# Mutating a minibinder against a Sulfobacillus SHSP domain

The target was an SHSP domain-containing protein from Sulfobacillus.

Target sequence: MMFDELFRPLERVAYAPLTNIVKKEDQFEVVLAVPGYTEEQLSLAIENGVLEIKADAKEGQDTDMYLRREIRQLPFRYRVELPEGAQADQIAAELHNGLLTVTIPLQPKKVIPVKIQTVPITKSIEA

Starting binder: SRRRKREVVRLLEEFLRRFRDEFSPDVREDLRNMIRLLRENDDEGDLAVVLVALQHLYITQLYDVSEEARRLYERIYAKLRQ

In silico complex, binder last:
């Protein structure tokens, strides 16, 4: 229904992998469960401050007779707006053990050392 | 900023309080963890991570919430984007 599409938040997805989001020191990670997906199916792009993780449909037809099928490599498009402090040019992704880990560095909080200034004082405390 | 963190915490607490019955137990726990992160740390990166986590939660778990819940989400999102 067109009305439902108008009221859905932008970027709602029909399918999305199970996902963990973890805060680390100076970065965070988005970890997607993508069992059975190949690197060739997966792509990441950053466009206009939006991270997109996309999976293409699996090639070929599956001729197996499944009595139950719960693991599928469905196509998906996952999109989130990156926060202002995210260093998009340093985003990295790794596929390992069926997990896609996207590492998003954040601008570190700068520690500016403040020197303690001593004001010359004329008090004479000499022992 | 500490002021922005306090305002986001207030809105997240309102979100959890007003719309609790629309959320699964896991969503409620995620919202509580976002609040805890913002209350217990001085890291400005916490707001950045909450922005991403809240977006994720909304697009994957909250697709069927009431209009009022959606409107409060949008206010929280806008505050996080400031």

All structures and binding effects here were computed and would need confirming by experiment.

## Helices 3 and 4 and the loop between them

The first mutant changed the binder's proline 25 to glutamate, tyrosine 58 to arginine and tyrosine 77 to arginine; predicted affinity fell relative to the parent, the best design so far. Position 58 lost its contacts with target Pro9 and Arg12, while position 77 traded a hydrogen bond to target Glu81 for a salt bridge. Position 25 stayed off the interface, and no single mutation could be blamed.

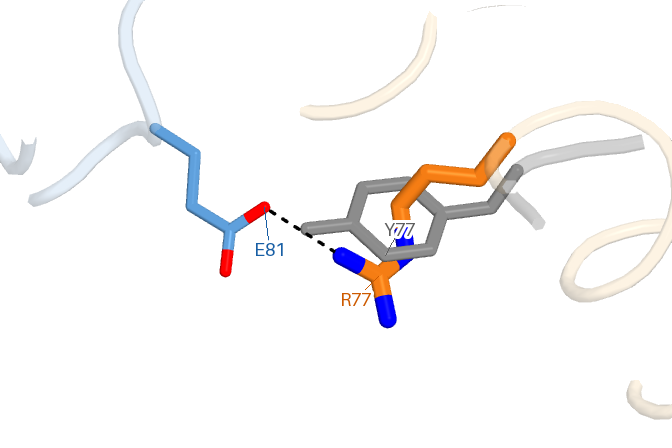
Tyrosine 77 to arginine beside target Glu81, with the old side chain gray, the new one orange and the target blue. Only one of the repeated predictions is pictured each time, with dashes for its possible hydrogen bonds; the text counts only contacts that most of the models share.

What valine 65 to isoleucine did, basically, was leave predicted binding about where it was. This loop valine had only grazed target Arg12, and isoleucine made no lasting contact, so little seemed at stake. The parent stayed.

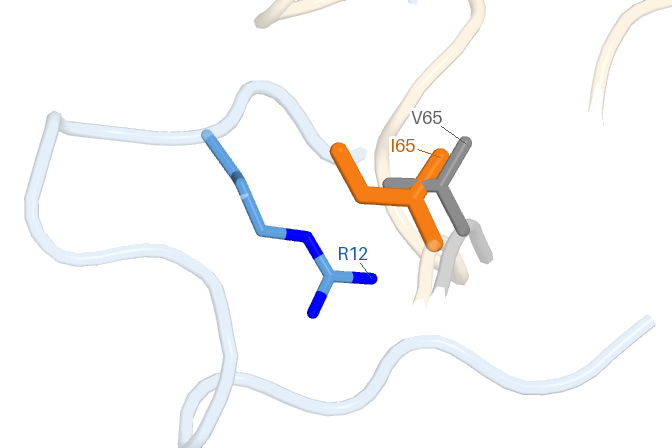
Valine 65 to isoleucine near target Arg12.

Due to leucine 51 to phenylalanine, the modelled interaction was reinforced, and this mutant became the parent. From helix 3, leucine had reached only target Pro83. The broad aromatic ring also lay against Glu81 and Leu82, probably covering more surface where the target's strand turns into a loop. Binder Arg81 gained packing against target Glu81 too.

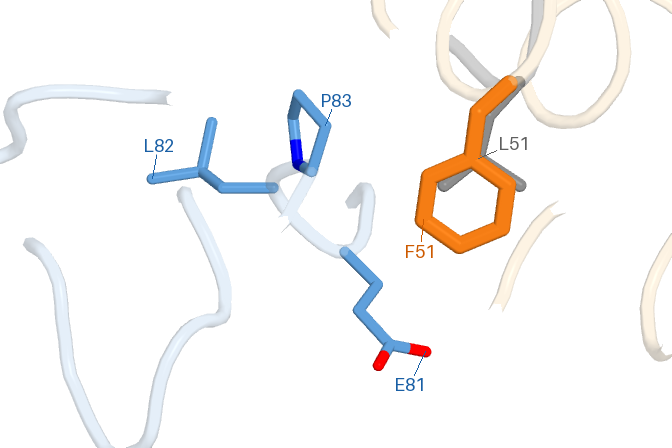
Leucine 51 to phenylalanine with target Glu81, Leu82 and Pro83.

The paired mutations tyrosine 63 to glutamate and valine 65 to isoleucine boosted predicted affinity, and both were carried forward. Tyrosine had rested on target Arg12, yet neither new loop residue held a steady contact. A negative charge near that arginine may have helped, but the contacts did not explain the gain.

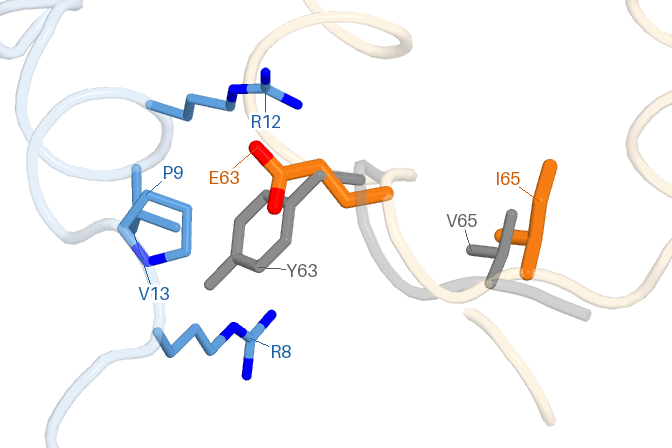
Tyrosine 63 to glutamate and valine 65 to isoleucine near target Arg8, Pro9, Arg12 and Val13.

## Helix 3 and its surroundings

Aspartate 43 to glutamate with glutamine 55 to histidine seemed to diminish predicted affinity sharply. Loop position 43 kept its salt bridge to target Lys23. In helix 3, however, Gln55 had packed against target Val80 and Glu81 and hydrogen-bonded to the Glu81 backbone, and histidine did none of this. That was the likelier cause, since a rigid ring cannot easily copy the reach of a flexible amide.

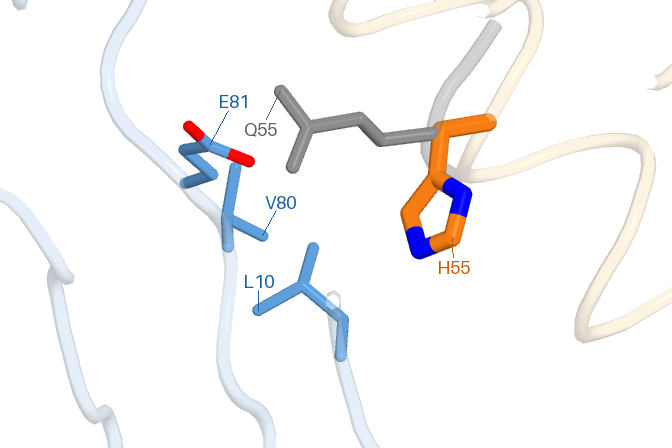
Glutamine 55 to histidine with target Leu10, Val80 and Glu81.

Changing lysine 5 to arginine, glutamate 29 to arginine and glutamine 61 to serine seemed to help predicted binding, and all three joined the parent. These positions, in helices 1, 2 and 3 respectively, had no stable contact with the target before or after, leaving the improvement unexplained.

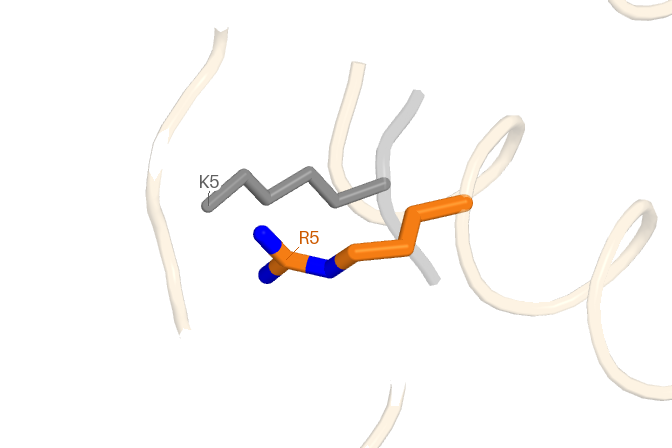
Lysine 5 to arginine, with no target residue close enough to draw.

The next mutant combined glutamine 55 to arginine with glutamate 74 to leucine; computed affinity dropped far below the parent's. Arg55 gave up the packing and backbone hydrogen bond at target Val80 and Glu81, pairing with target Glu11 instead, and the binder shifted. Leu74, in helix 4, met target Phe7, but that hydrophobic contact apparently could not compensate.

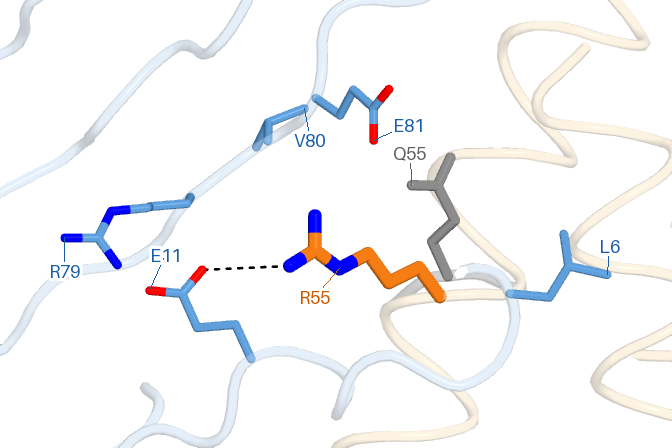
Glutamine 55 to arginine with target Glu11, Val80 and Glu81.

What phenylalanine 51 to tryptophan and tyrosine 73 to serine did together was reduce predicted binding. Tryptophan hydrogen-bonded to the backbone of target Glu81 but lost Leu82. Glu81 also lost its hydrogen bond from binder Tyr77 and its packing with binder Arg81. The larger ring may have fitted poorly, although position 73, off the interface in helix 4, could have contributed indirectly.

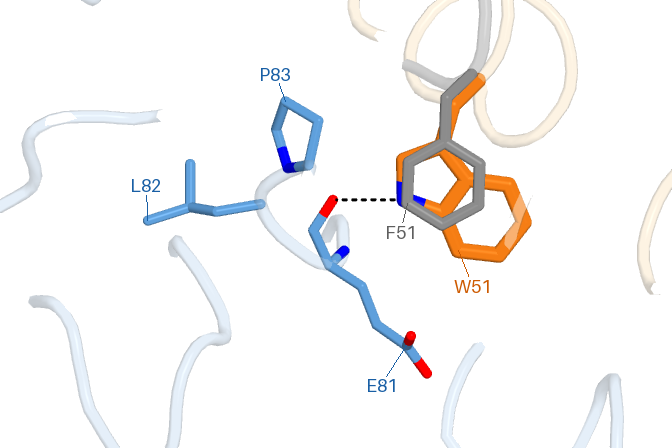
Phenylalanine 51 to tryptophan with target Glu81, Leu82 and Pro83.

## Around the target's strands

Due to valine 49 to lysine, alanine 53 to methionine and tyrosine 58 to glycine, all in helix 3, the modelled interaction was badly undermined. Lys49 kept valine's packing partners, target Lys23 and Phe28, but put a positive charge beside Lys23, and the binder moved. Met53 still touched target Ile21, while Gly58 lost what was by now only a glancing contact with target Leu6. Charge repulsion, added bulk and glycine's tendency to loosen helices were all plausible causes.

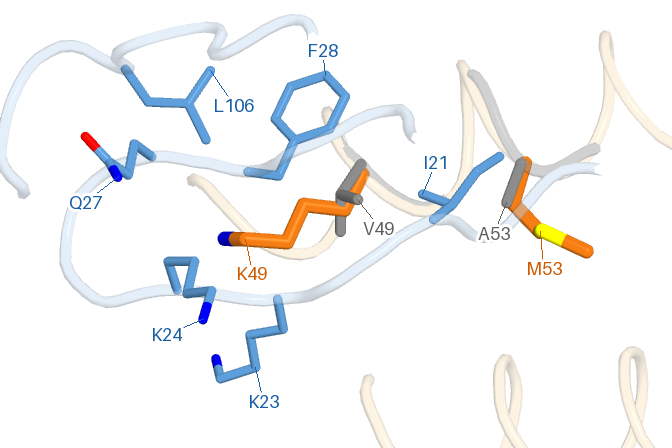
Valine 49 to lysine and alanine 53 to methionine near target Ile21, Lys23 and Phe28, with the old binder laid onto the new pose.

The mutations isoleucine 35 to leucine and histidine 56 to isoleucine left predicted affinity about the same and were not kept. Position 35, in helix 2, stayed off the interface. His56 had packed against target Thr19, Ile21 and Tyr78, hydrogen-bonding to the last. Isoleucine lost that bond and Thr19 but added target Val30 and Val80, so hydrophobic packing may have repaid the polar loss.

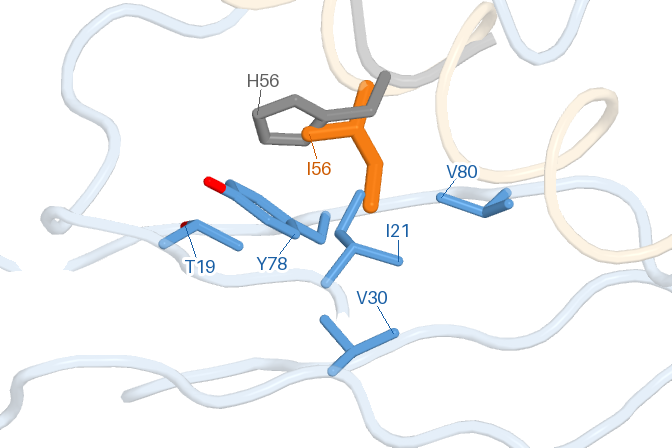
Histidine 56 to isoleucine among target Thr19, Ile21, Val30, Tyr78 and Val80.

Tyrosine 58 to lysine seemed to leave predicted affinity intact, and the parent stayed. Tyrosine had merely brushed target Leu6 and lysine found no regular partner, suggesting that the ring contributed little in this parent.

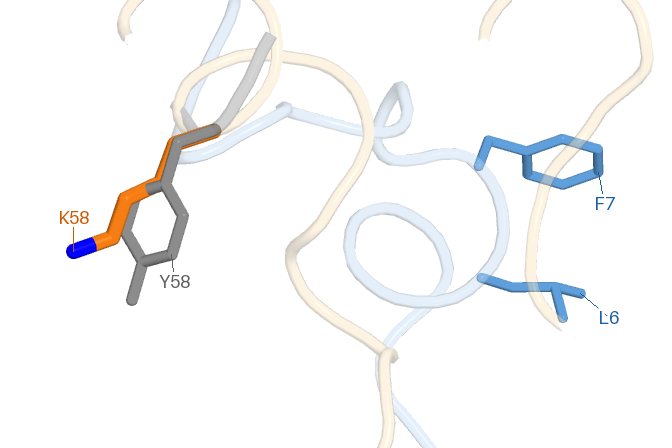
Tyrosine 58 to lysine near target Leu6 and Phe7.

Changing valine 52 to isoleucine, glutamate 63 to arginine and arginine 81 to tyrosine seemed to hurt predicted binding. In helix 3, Ile52 added target Ile21 and Val80 to valine's contacts. Position 63, which had settled against target Arg12, now hydrogen-bonded to the Val13 backbone. In helix 4, Tyr81 could not keep arginine's salt bridge to target Glu81, and binder Tyr77 lost its hydrogen bond there too. Those losses may have outweighed the new contacts.

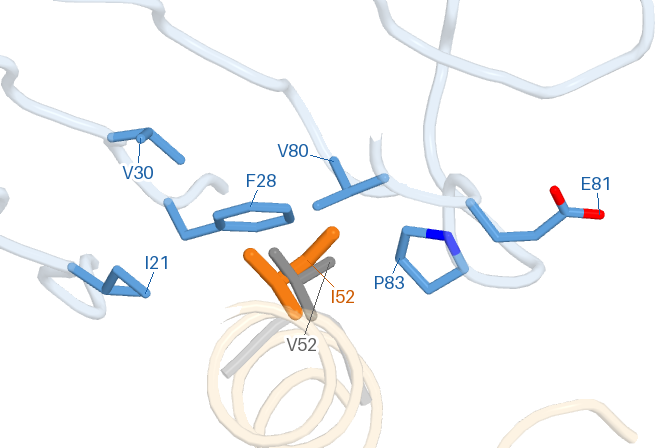
Valine 52 to isoleucine with target Ile21, Phe28, Val80 and Pro83.

Another mutant carried glutamine 55 to arginine, glutamate 74 to arginine and tyrosine 77 to arginine; predicted affinity decreased steeply. Arg55 again left the target's strand for Glu11, and the binder again shifted. Neither Arg74 nor Arg77 engaged the target, whereas the parent's Tyr77 had nestled against target Phe3, Leu6 and Phe7 while bonding to Glu81. Losses at both 55 and 77 probably mattered.

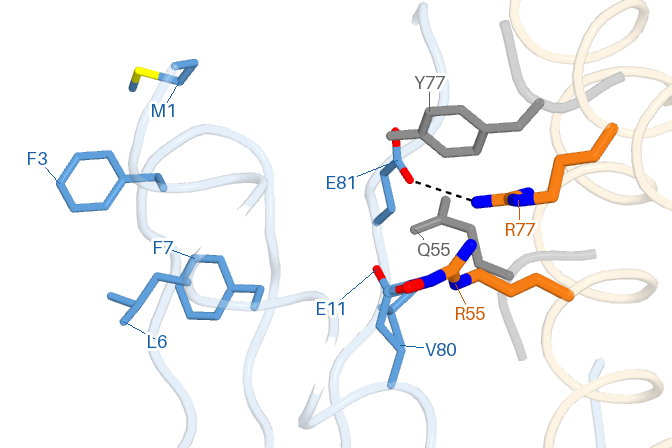
Glutamine 55 to arginine and tyrosine 77 to arginine with target Phe3, Leu6, Phe7, Glu11 and Glu81.

## The patch around target Pro83

What valine 52 to alanine did was weaken predicted binding. Valine had spanned target Phe28 and Pro83, while alanine reached only Phe28. The shorter side chain probably left this hydrophobic space underfilled.

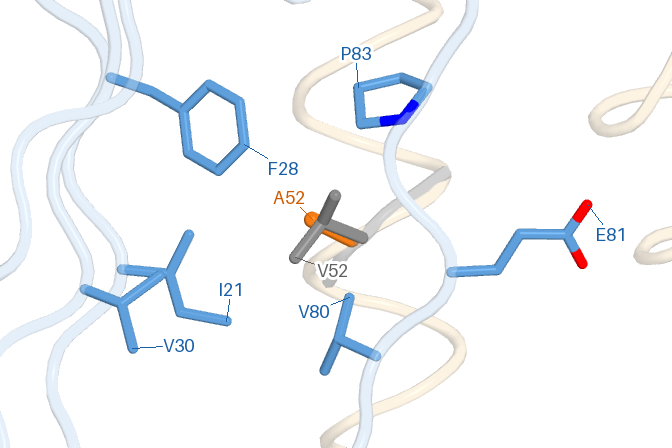
Valine 52 to alanine with target Phe28, Pro83 and their neighbors.

Due to phenylalanine 51 to leucine, a return to the starting residue, the modelled interaction was weakened. Leucine held on to target Pro83 but lost Glu81 and Leu82. This mirrored the earlier gain and supported the idea that the ring's wider coverage mattered.

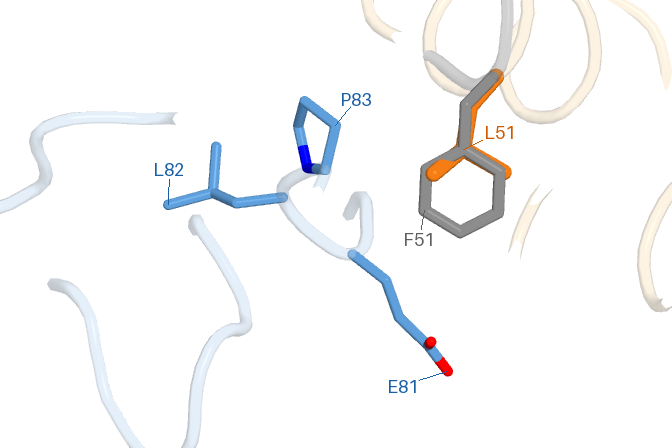
Phenylalanine 51 to leucine with target Glu81, Leu82 and Pro83.

The helix 3 mutations glycine 45 to proline, glutamine 55 to asparagine and tyrosine 58 to threonine severely compromised predicted affinity. Position 45 only skimmed the target either way, and Thr58 lost a faint touch on target Leu6. Asn55 kept target Val80 and the backbone hydrogen bond but no longer packed against Glu81. Its shorter reach, or helix strain from the other mutations, might have been responsible; the contacts did not fully explain so large a drop.

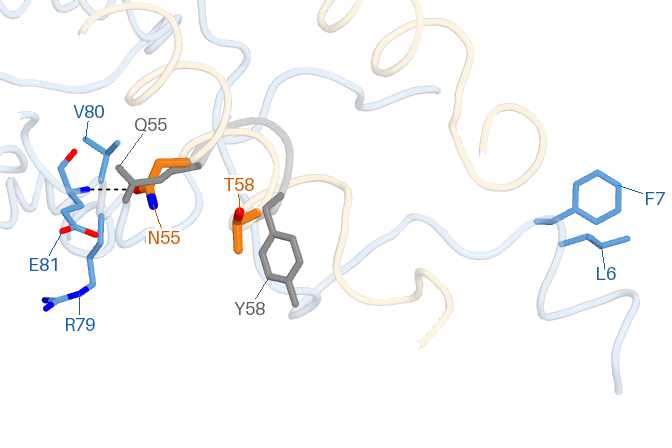
Glutamine 55 to asparagine and tyrosine 58 to threonine near target Leu6, Val80 and Glu81.

Alanine 48 to proline seemed to leave computed affinity much as it was, and was not adopted. Both residues sat against target Pro83 and Leu106. Proline often disrupts helices, but was perhaps tolerated this close to the start of helix 3.

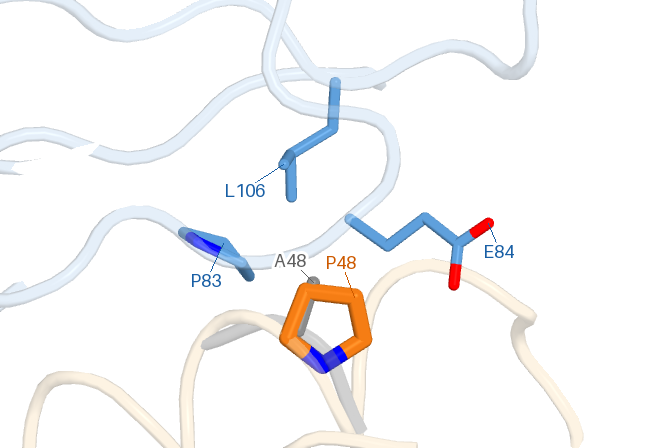
Alanine 48 to proline with target Pro83, Glu84 and Leu106.

The phenylalanine 51 to lysine change seemed to hurt predicted binding. Lysine lay along target Glu81 and Pro83 and formed a salt bridge with Glu81, but missed Leu82. Charge pairing was apparently no substitute for the ring's fit.

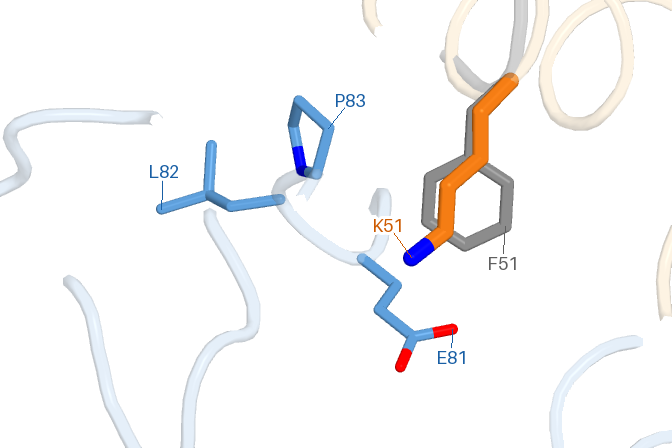
Phenylalanine 51 to lysine with target Glu81, Leu82 and Pro83.

## The whole interface

The best design was predicted to bind far better than the start. It carried lysine 5 to arginine, glutamate 29 to arginine, leucine 51 to phenylalanine, glutamine 61 to serine, tyrosine 63 to glutamate and valine 65 to isoleucine.

Final binder: SRRRRREVVRLLEEFLRRFRDEFSPDVRRDLRNMIRLLRENDDEGDLAVVFVALQHLYITSLEDISEEARRLYERIYAKLRQ

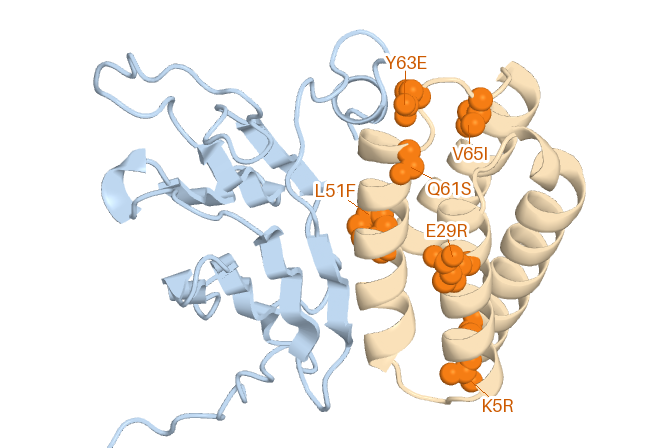
The final complex, with the target pale blue, the binder pale orange and side chains that differ from the start as orange spheres.

The predictions favored a binder whose helix 3 fitted closely along target Val80 to Pro83. Phenylalanine was best at binder position 51, where leucine, tryptophan and lysine all missed target Leu82. Valine at 52 spanned target Phe28 and Pro83, and glutamine at 55 combined packing with a backbone hydrogen bond. Every mutant replacing that glutamine fared far worse, though each carried other mutations.

Around this core, the favored binder kept compact hydrophobic residues at 48, 49 and 53, and acidic ones at 43 and 46 facing target Lys23. Its Tyr77 and Arg81 both held target Glu81, with the tyrosine also covering the target's hydrophobic N-terminal helix. Position 56 appeared to accept histidine or isoleucine, and 58 tolerated lysine. The predictions argued against shrinking position 52 and, less directly, against placing positive charge beside target Lys23 or giving up the polar bonds to target Glu81.